User: The target is a thioredoxin domain-containing protein from Pseudomonas, possibly just one domain of it, and the binder is a nanobody.

Target: MGLINTVIDDADAYRRALQTPRTVFMLFVSPQCPACGAAKPLFSKVASRYRRQAALYVLDTSQTPRHPEVTGTPTLLILKNGRLLEKLKGFGPWETQEQTLKKTFERHTRGVPTKRARPR

Starting design: QVKLEESGGGLVQAGGSLRLSCAASGRNFIDYGFGWFRQTPGKERELVAAIAARSGKTHYADSVKGRFTISRDNAKSTVYLQMNSLKPEDTAVYYCAAQLPGEIDAYWGPGTQVTVSS

Structure prediction before any mutation:
Amino acid sequence: MGLINTVIDDADAYRRALQTPRTVFMLFVSPQCPACGAAKPLFSKVASRYRRQAALYVLDTSQTPRHPEVTGTPTLLILKNGRLLEKLKGFGPWETQEQTLKKTFERHTRGVPTKRARPR
Amino acid sequence: QVKLEESGGGLVQAGGSLRLSCAASGRNFIDYGFGWFRQTPGKERELVAAIAARSGKTHYADSVKGRFTISRDNAKSTVYLQMNSLKPEDTAVYYCAAQLPGEIDAYWGPGTQVTVSS
Repeated sequence: MGLINTVIDDADAYRRALQTPRTVFMLFVSPQCPACGAAKPLFSKVASRYRRQAALYVLDTSQTPRHPEVTGTPTLLILKNGRLLEKLKGFGPWETQEQTLKKTFERHTRGVPTKRARPR
Repeated sequence: QVKLEESGGGLVQAGGSLRLSCAASGRNFIDYGFGWFRQTPGKERELVAAIAARSGKTHYADSVKGRFTISRDNAKSTVYLQMNSLKPEDTAVYYCAAQLPGEIDAYWGPGTQVTVSS
């Protein structure tokens, strides 16, 4: 059972977060980000179903070292074995955001067991 | 750009109904998608209902499906949330929000309080 992590406070912590064999989902948000008010709660809701299959982060850009792929918020980075697999700048129109996010998680967690922890 | 103002909030007994309105001022109302969000103190806001720009396609949170209906009146530049079979759990500040398709940023109203007593 994994938690949604909220702290990466140095460059070594970034490197350690990416050295897992699991797919890593990092949502970057910021204070005073109008779109983050919708994106953050939705991500947390959908991501909770994948806590055993993926490493999950919700990171505040004001308290997190800069990531070169993040130029605005909300931004979702999806990484595996240190490689960026996909980047989403926002989740699109609100009426389809939940489906977009579910499909994104399904695409990147296909074949990962939901009921047993995997070795790291 | 668009400015939003919610109205119609208030106190209502469980099982009752309430209709929220969101007046939008600015140009090109039909080009915006709209959403109703709600938030209780100390919690993150959540999407309740959304209606697409132009097509009017709708989406609802599971917790309100069958009880709430979002609609828009393009002639009056107004978005509505009809709230039926209200429960104490529906108590929150309700926000109207607008976005242009393909843009990340959103415009928010100041919110209106809805309180459902048992």

How does this design sit on the target?

Expert: Every structure and binding effect here is computed, not measured. With each chain numbered sequentially, binder F37, L47, A50, A97, Q99 and A106 surround target W94, and Q99 hydrogen-bonds to its backbone. The binder's CDR2 lies against target E95, while I104 in CDR3 meets target P74 and K89. In the framework, W108 hydrogen-bonds to the backbone of target P34, and E44 forms a salt bridge with target K40. This design is the initial running best.

User: Following A106L, how does binding compare with the running best?

Expert: It is predicted to be much worse. The CDR3 alanine rests against target W94, whereas leucine leaves the binder without a reliable docked position. It may be too long for the space.

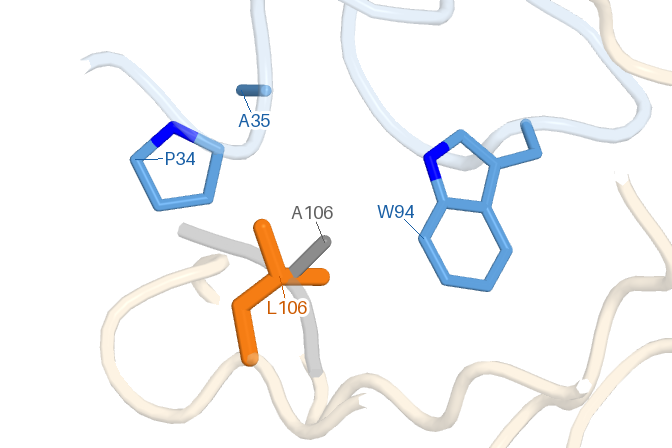
A106L near target P34, A35 and W94, with the old side chain gray, the new one orange and target residues blue. The close-ups each come from a single predicted structure, whose polar contacts are dashed; the text counts only contacts that most of the models share.

User: Does the E103V/A106V variant outperform the running best?

Expert: Yes, by a wide predicted margin, and it becomes the running best. Binder V106 keeps target W94 and adds P34 and A35, while binder W108 gains target G37. Position 103, also in CDR3, makes no lasting contact either way. Valine plausibly fills a nonpolar gap at 106, though neither substitution can be credited alone.

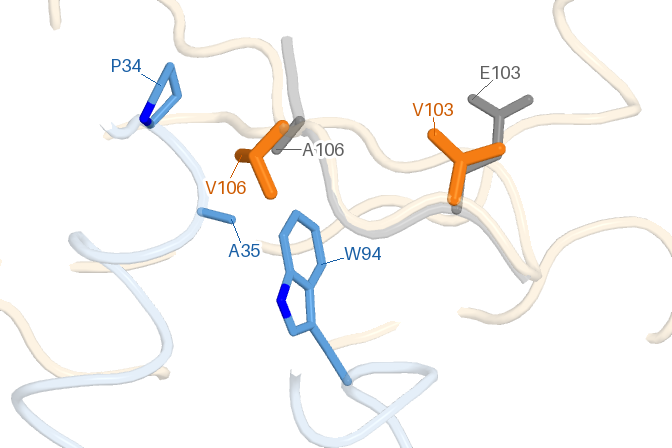
E103V/A106V, with target P34, A35 and W94.

User: Is A98D/I104K likely to make the binder stickier?

Expert: No, likely far less sticky. In CDR3, position 98 only grazes target W94 before and after. Lysine at 104 gives up isoleucine's packing against target P74 and K89, merely brushing A35 and K89. Binder W108 loses target G37, although H59 gains target E98. Like charges near K89 may be unfavorable, but the aspartate could also contribute.

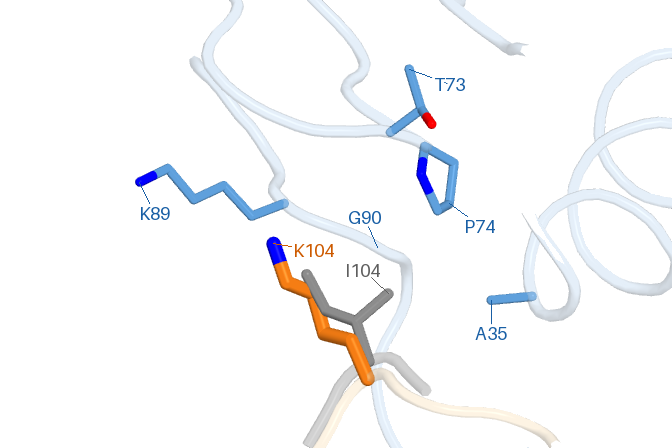
I104K, with target A35, T73, P74, K89 and G90.

User: How does the binder compare after A97I?

Expert: Its predicted binding is much worse. This residue at the base of CDR3 still touches target W94, but binder Q99 loses its contact with target P93 and its hydrogen bond to the W94 backbone. The extra bulk may disturb how the loop sits.

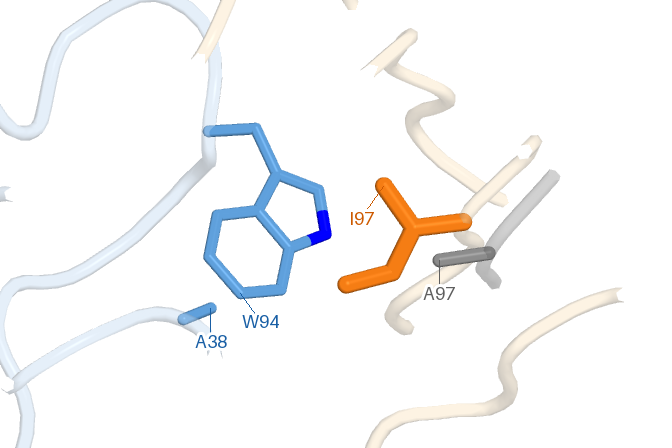
A97I, with target A38 and W94.

User: Does V106I outperform the running best?

Expert: No, it is predicted to underperform badly. Valine nestles against target P34, A35 and W94, but isoleucine yields no dependable model of the complex. As with leucine, the larger side chain seems hard to accommodate.

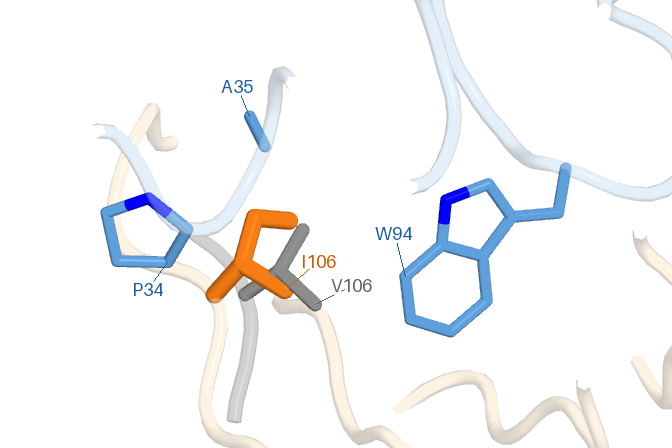
V106I, with target P34, A35 and W94.

User: Is I51L/I104L likely to make it stickier?

Expert: Yes, stickier by prediction, and this is the new running best. Binder position 51 in CDR2 loses a faint contact with target E95, while L104 keeps target P74 and K89. Leucine may fit the proline ring and lysine's hydrocarbon stem better, but the contacts neither explain the gain nor show which substitution supplies it.

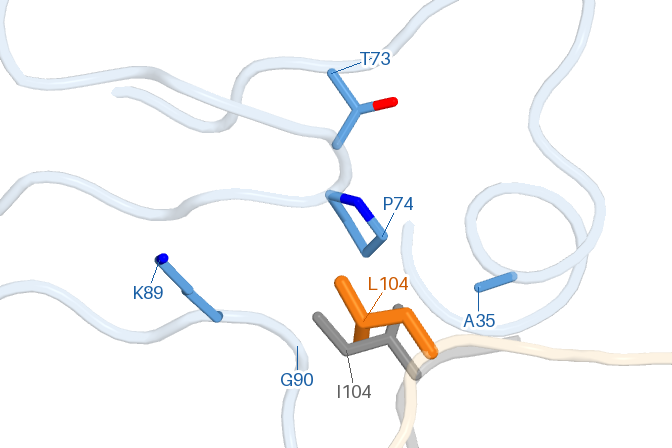
I104L, with target A35, T73, P74, K89 and G90.

User: Following F34Y, how does binding compare?

Expert: The prediction is comparable, so the running best stays. Either ring at this CDR1 position only skims target W94, and the added hydroxyl finds no target partner. Binder W108 loses target A38 at no apparent cost.

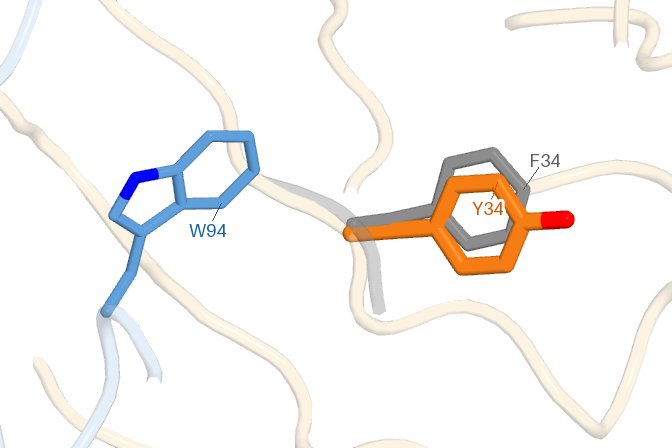
F34Y, with target W94.

User: Does Q99V outperform the running best?

Expert: No, it falls far behind in the predictions. The CDR3 glutamine lies against target P93 and W94 and hydrogen-bonds to the W94 backbone. With valine, no convincing binding arrangement emerges, perhaps because it lacks both the reach and the polar amide.

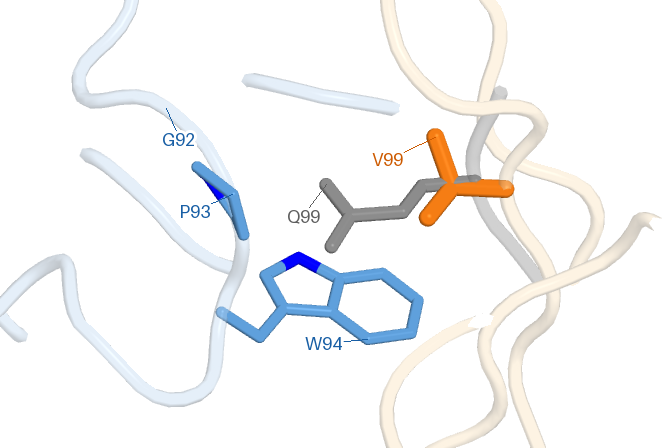
Q99V, with target G92, P93 and W94.

User: Is L100G likely to make it stickier?

Expert: Yes, it is expected to be stickier, and it becomes the running best. Neither residue at this CDR3 position holds a contact with the target. However, binder Q99 gains a hydrogen bond to the backbone of target G92, and binder V103 now meets target G92 and P93. Glycine's flexibility may let the loop settle closer.

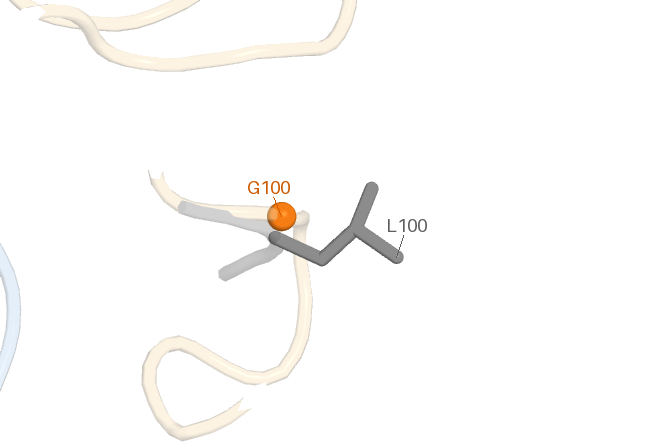
L100G, with no target residue near enough to draw.

User: How does G33S/L51N compare?

Expert: Predicted binding is about the same, so it is not kept. In CDR1, serine retains glycine's glancing contact with target W94 and also brushes E95, while position 51 stays off the target. Binder E44 gains a hydrogen bond to target S44 without evident benefit.

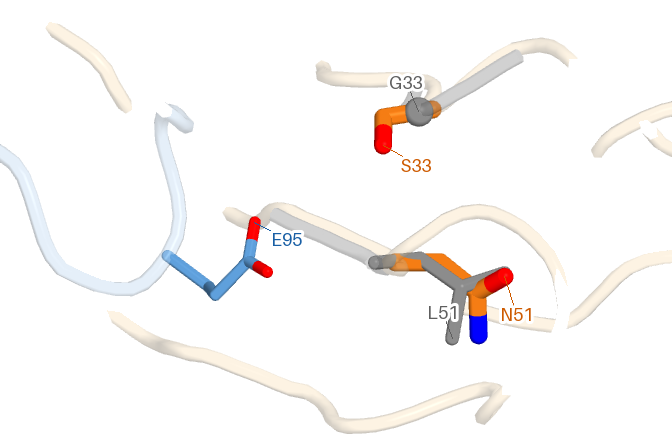
G33S/L51N, with target E95.

User: Does K57Q/Q99R outperform the running best?

Expert: No, it is predicted to underperform. Position 57 in CDR2 grazes target E95 and T96 either way. Binder R99 lies along target G92, P93 and W94 and keeps the backbone hydrogen bond to G92, but loses that to W94. Binder V103 also loses target G92 and P93, and L104 loses target K89. Arginine may displace the loop, though its effect is not isolated.

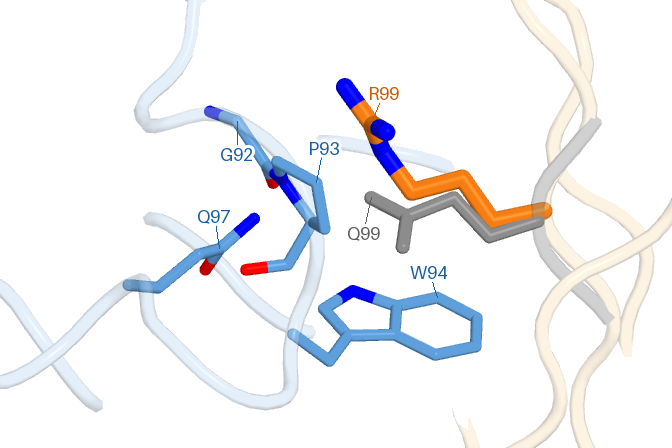
Q99R, with target G92, P93, W94 and Q97.

User: Is A97S/L104V likely to make it stickier?

Expert: No, likely less sticky. Binder S97 still touches target W94, but V104 loses leucine's hold on target P74 and K89. Valine is probably too short there, although a polar serine beside the tryptophan could also cost something.

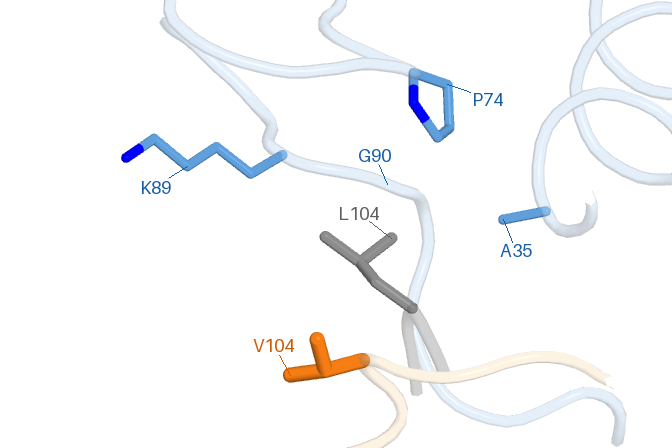
L104V, with target A35, P74, K89 and G90.

User: Following K57N, how does binding compare?

Expert: It is modelled as comparable, and the running best stays. Lysine only brushes target E95 and T96, and asparagine just E95. The positive charge at this edge seems dispensable.

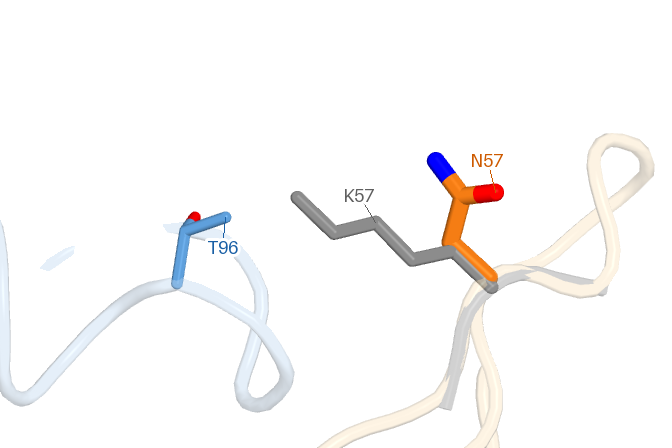
K57N, with target T96.

User: Does G35N outperform the running best?

Expert: No, it is predicted to do far worse. This CDR1 glycine makes only slight contact with target W94, yet asparagine leaves the docking uncertain. Having no side chain here may be what makes room for the tryptophan.

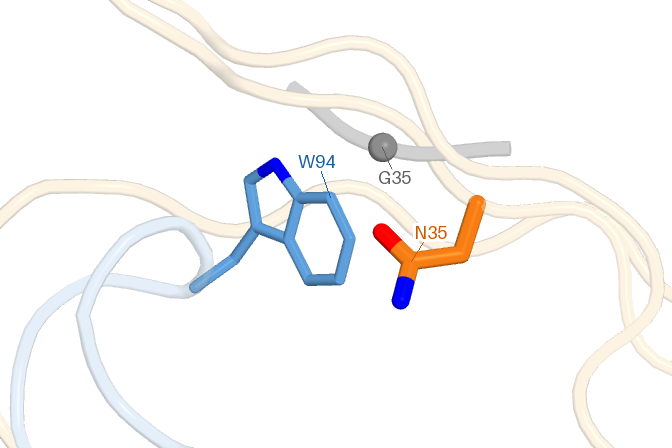
G35N, with target W94.

User: Is V106I likely to make the binder stickier now that it carries I51L/L100G/I104L?

Expert: No, likely less sticky. This time isoleucine does dock, touching target P34, A35 and W94 just as valine does. The contacts do not explain the drop, but crowding would fit the earlier results at 106.

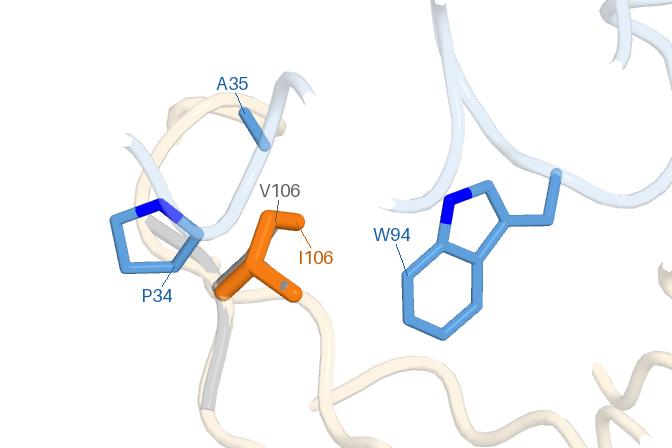
V106I, with target P34, A35 and W94.

User: How does L51E/Q99M compare?

Expert: It is predicted to bind worse. Binder position 51 remains away from the target. M99 lies along target G92, P93 and W94 but forms none of glutamine's backbone hydrogen bonds, and binder V103 loses target P93. Packing alone seems insufficient at 99, though the new glutamate may share the cost.

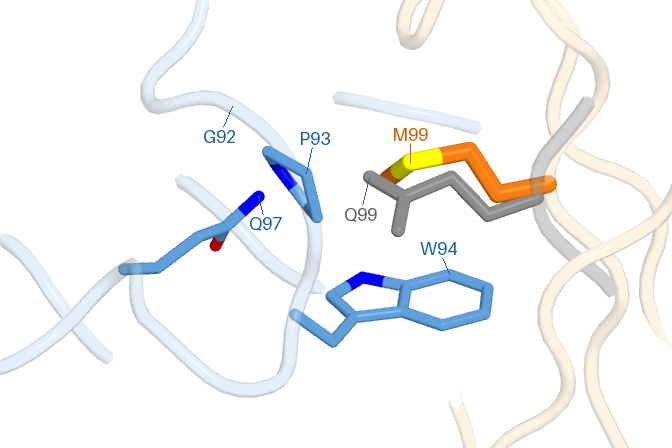
Q99M, with target G92, P93, W94 and Q97.

User: Does H59Y outperform the running best?

Expert: No, they perform alike in the predictions, so it is not kept. The CDR2 tyrosine preserves histidine's contact with target E95 and adds a hydrogen bond to target E98. That bond may do little more than replace one to water.

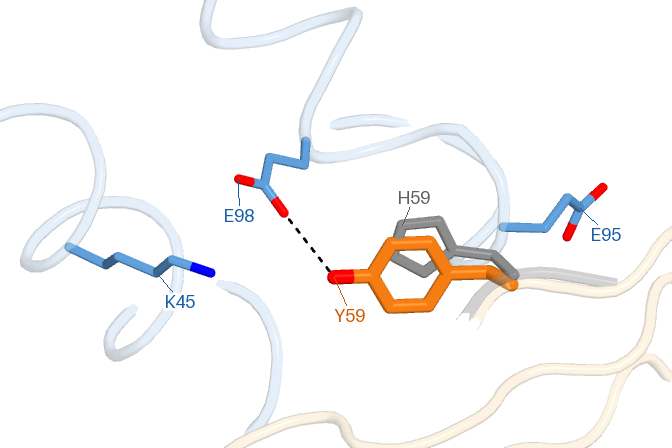
H59Y, with target K45, E95 and E98.

User: Which design is best overall?

Expert: The one carrying I51L/L100G/E103V/I104L/A106V. It has a confidently modelled interface and is predicted to bind far better than the start.

Final design: QVKLEESGGGLVQAGGSLRLSCAASGRNFIDYGFGWFRQTPGKERELVAALAARSGKTHYADSVKGRFTISRDNAKSTVYLQMNSLKPEDTAVYYCAAQGPGVLDVYWGPGTQVTVSS

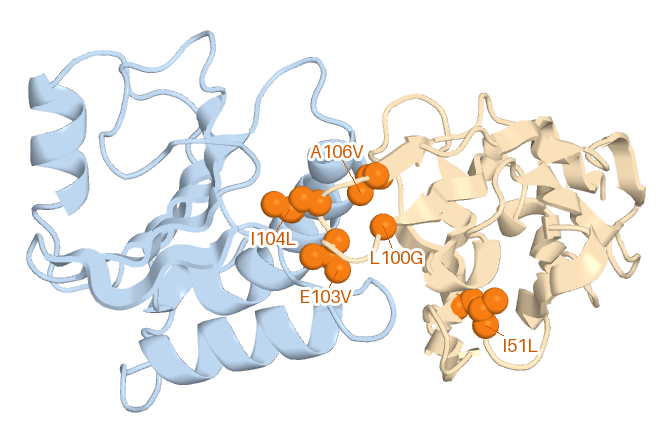
The whole final complex, with the target pale blue, the binder pale orange and side chains that differ from the start as orange spheres.

User: What does this target want from a binder?

Expert: The predictions favor a close, largely nonpolar enclosure for target W94, lined by binder F37, L47, A50, A97 and V106, with glycine at 35 leaving room. They favor glutamine at 99 to hydrogen-bond to the backbone of target G92 and W94, and glycine at 100, which appears to help V103 reach target G92 and P93. The best design also places L104 against target P74 and K89, and W108 against target P34, G37 and A38.

They disfavor extra bulk at binder 35 and 97, and side chains larger than valine at 106. Every variant replacing Q99, or putting lysine or valine at 104, also loses predicted binding, though most carry a second substitution. The changes tried at binder 33, 34, 57 and 59 offer little, and an added hydrogen bond at the rim brings no predicted gain.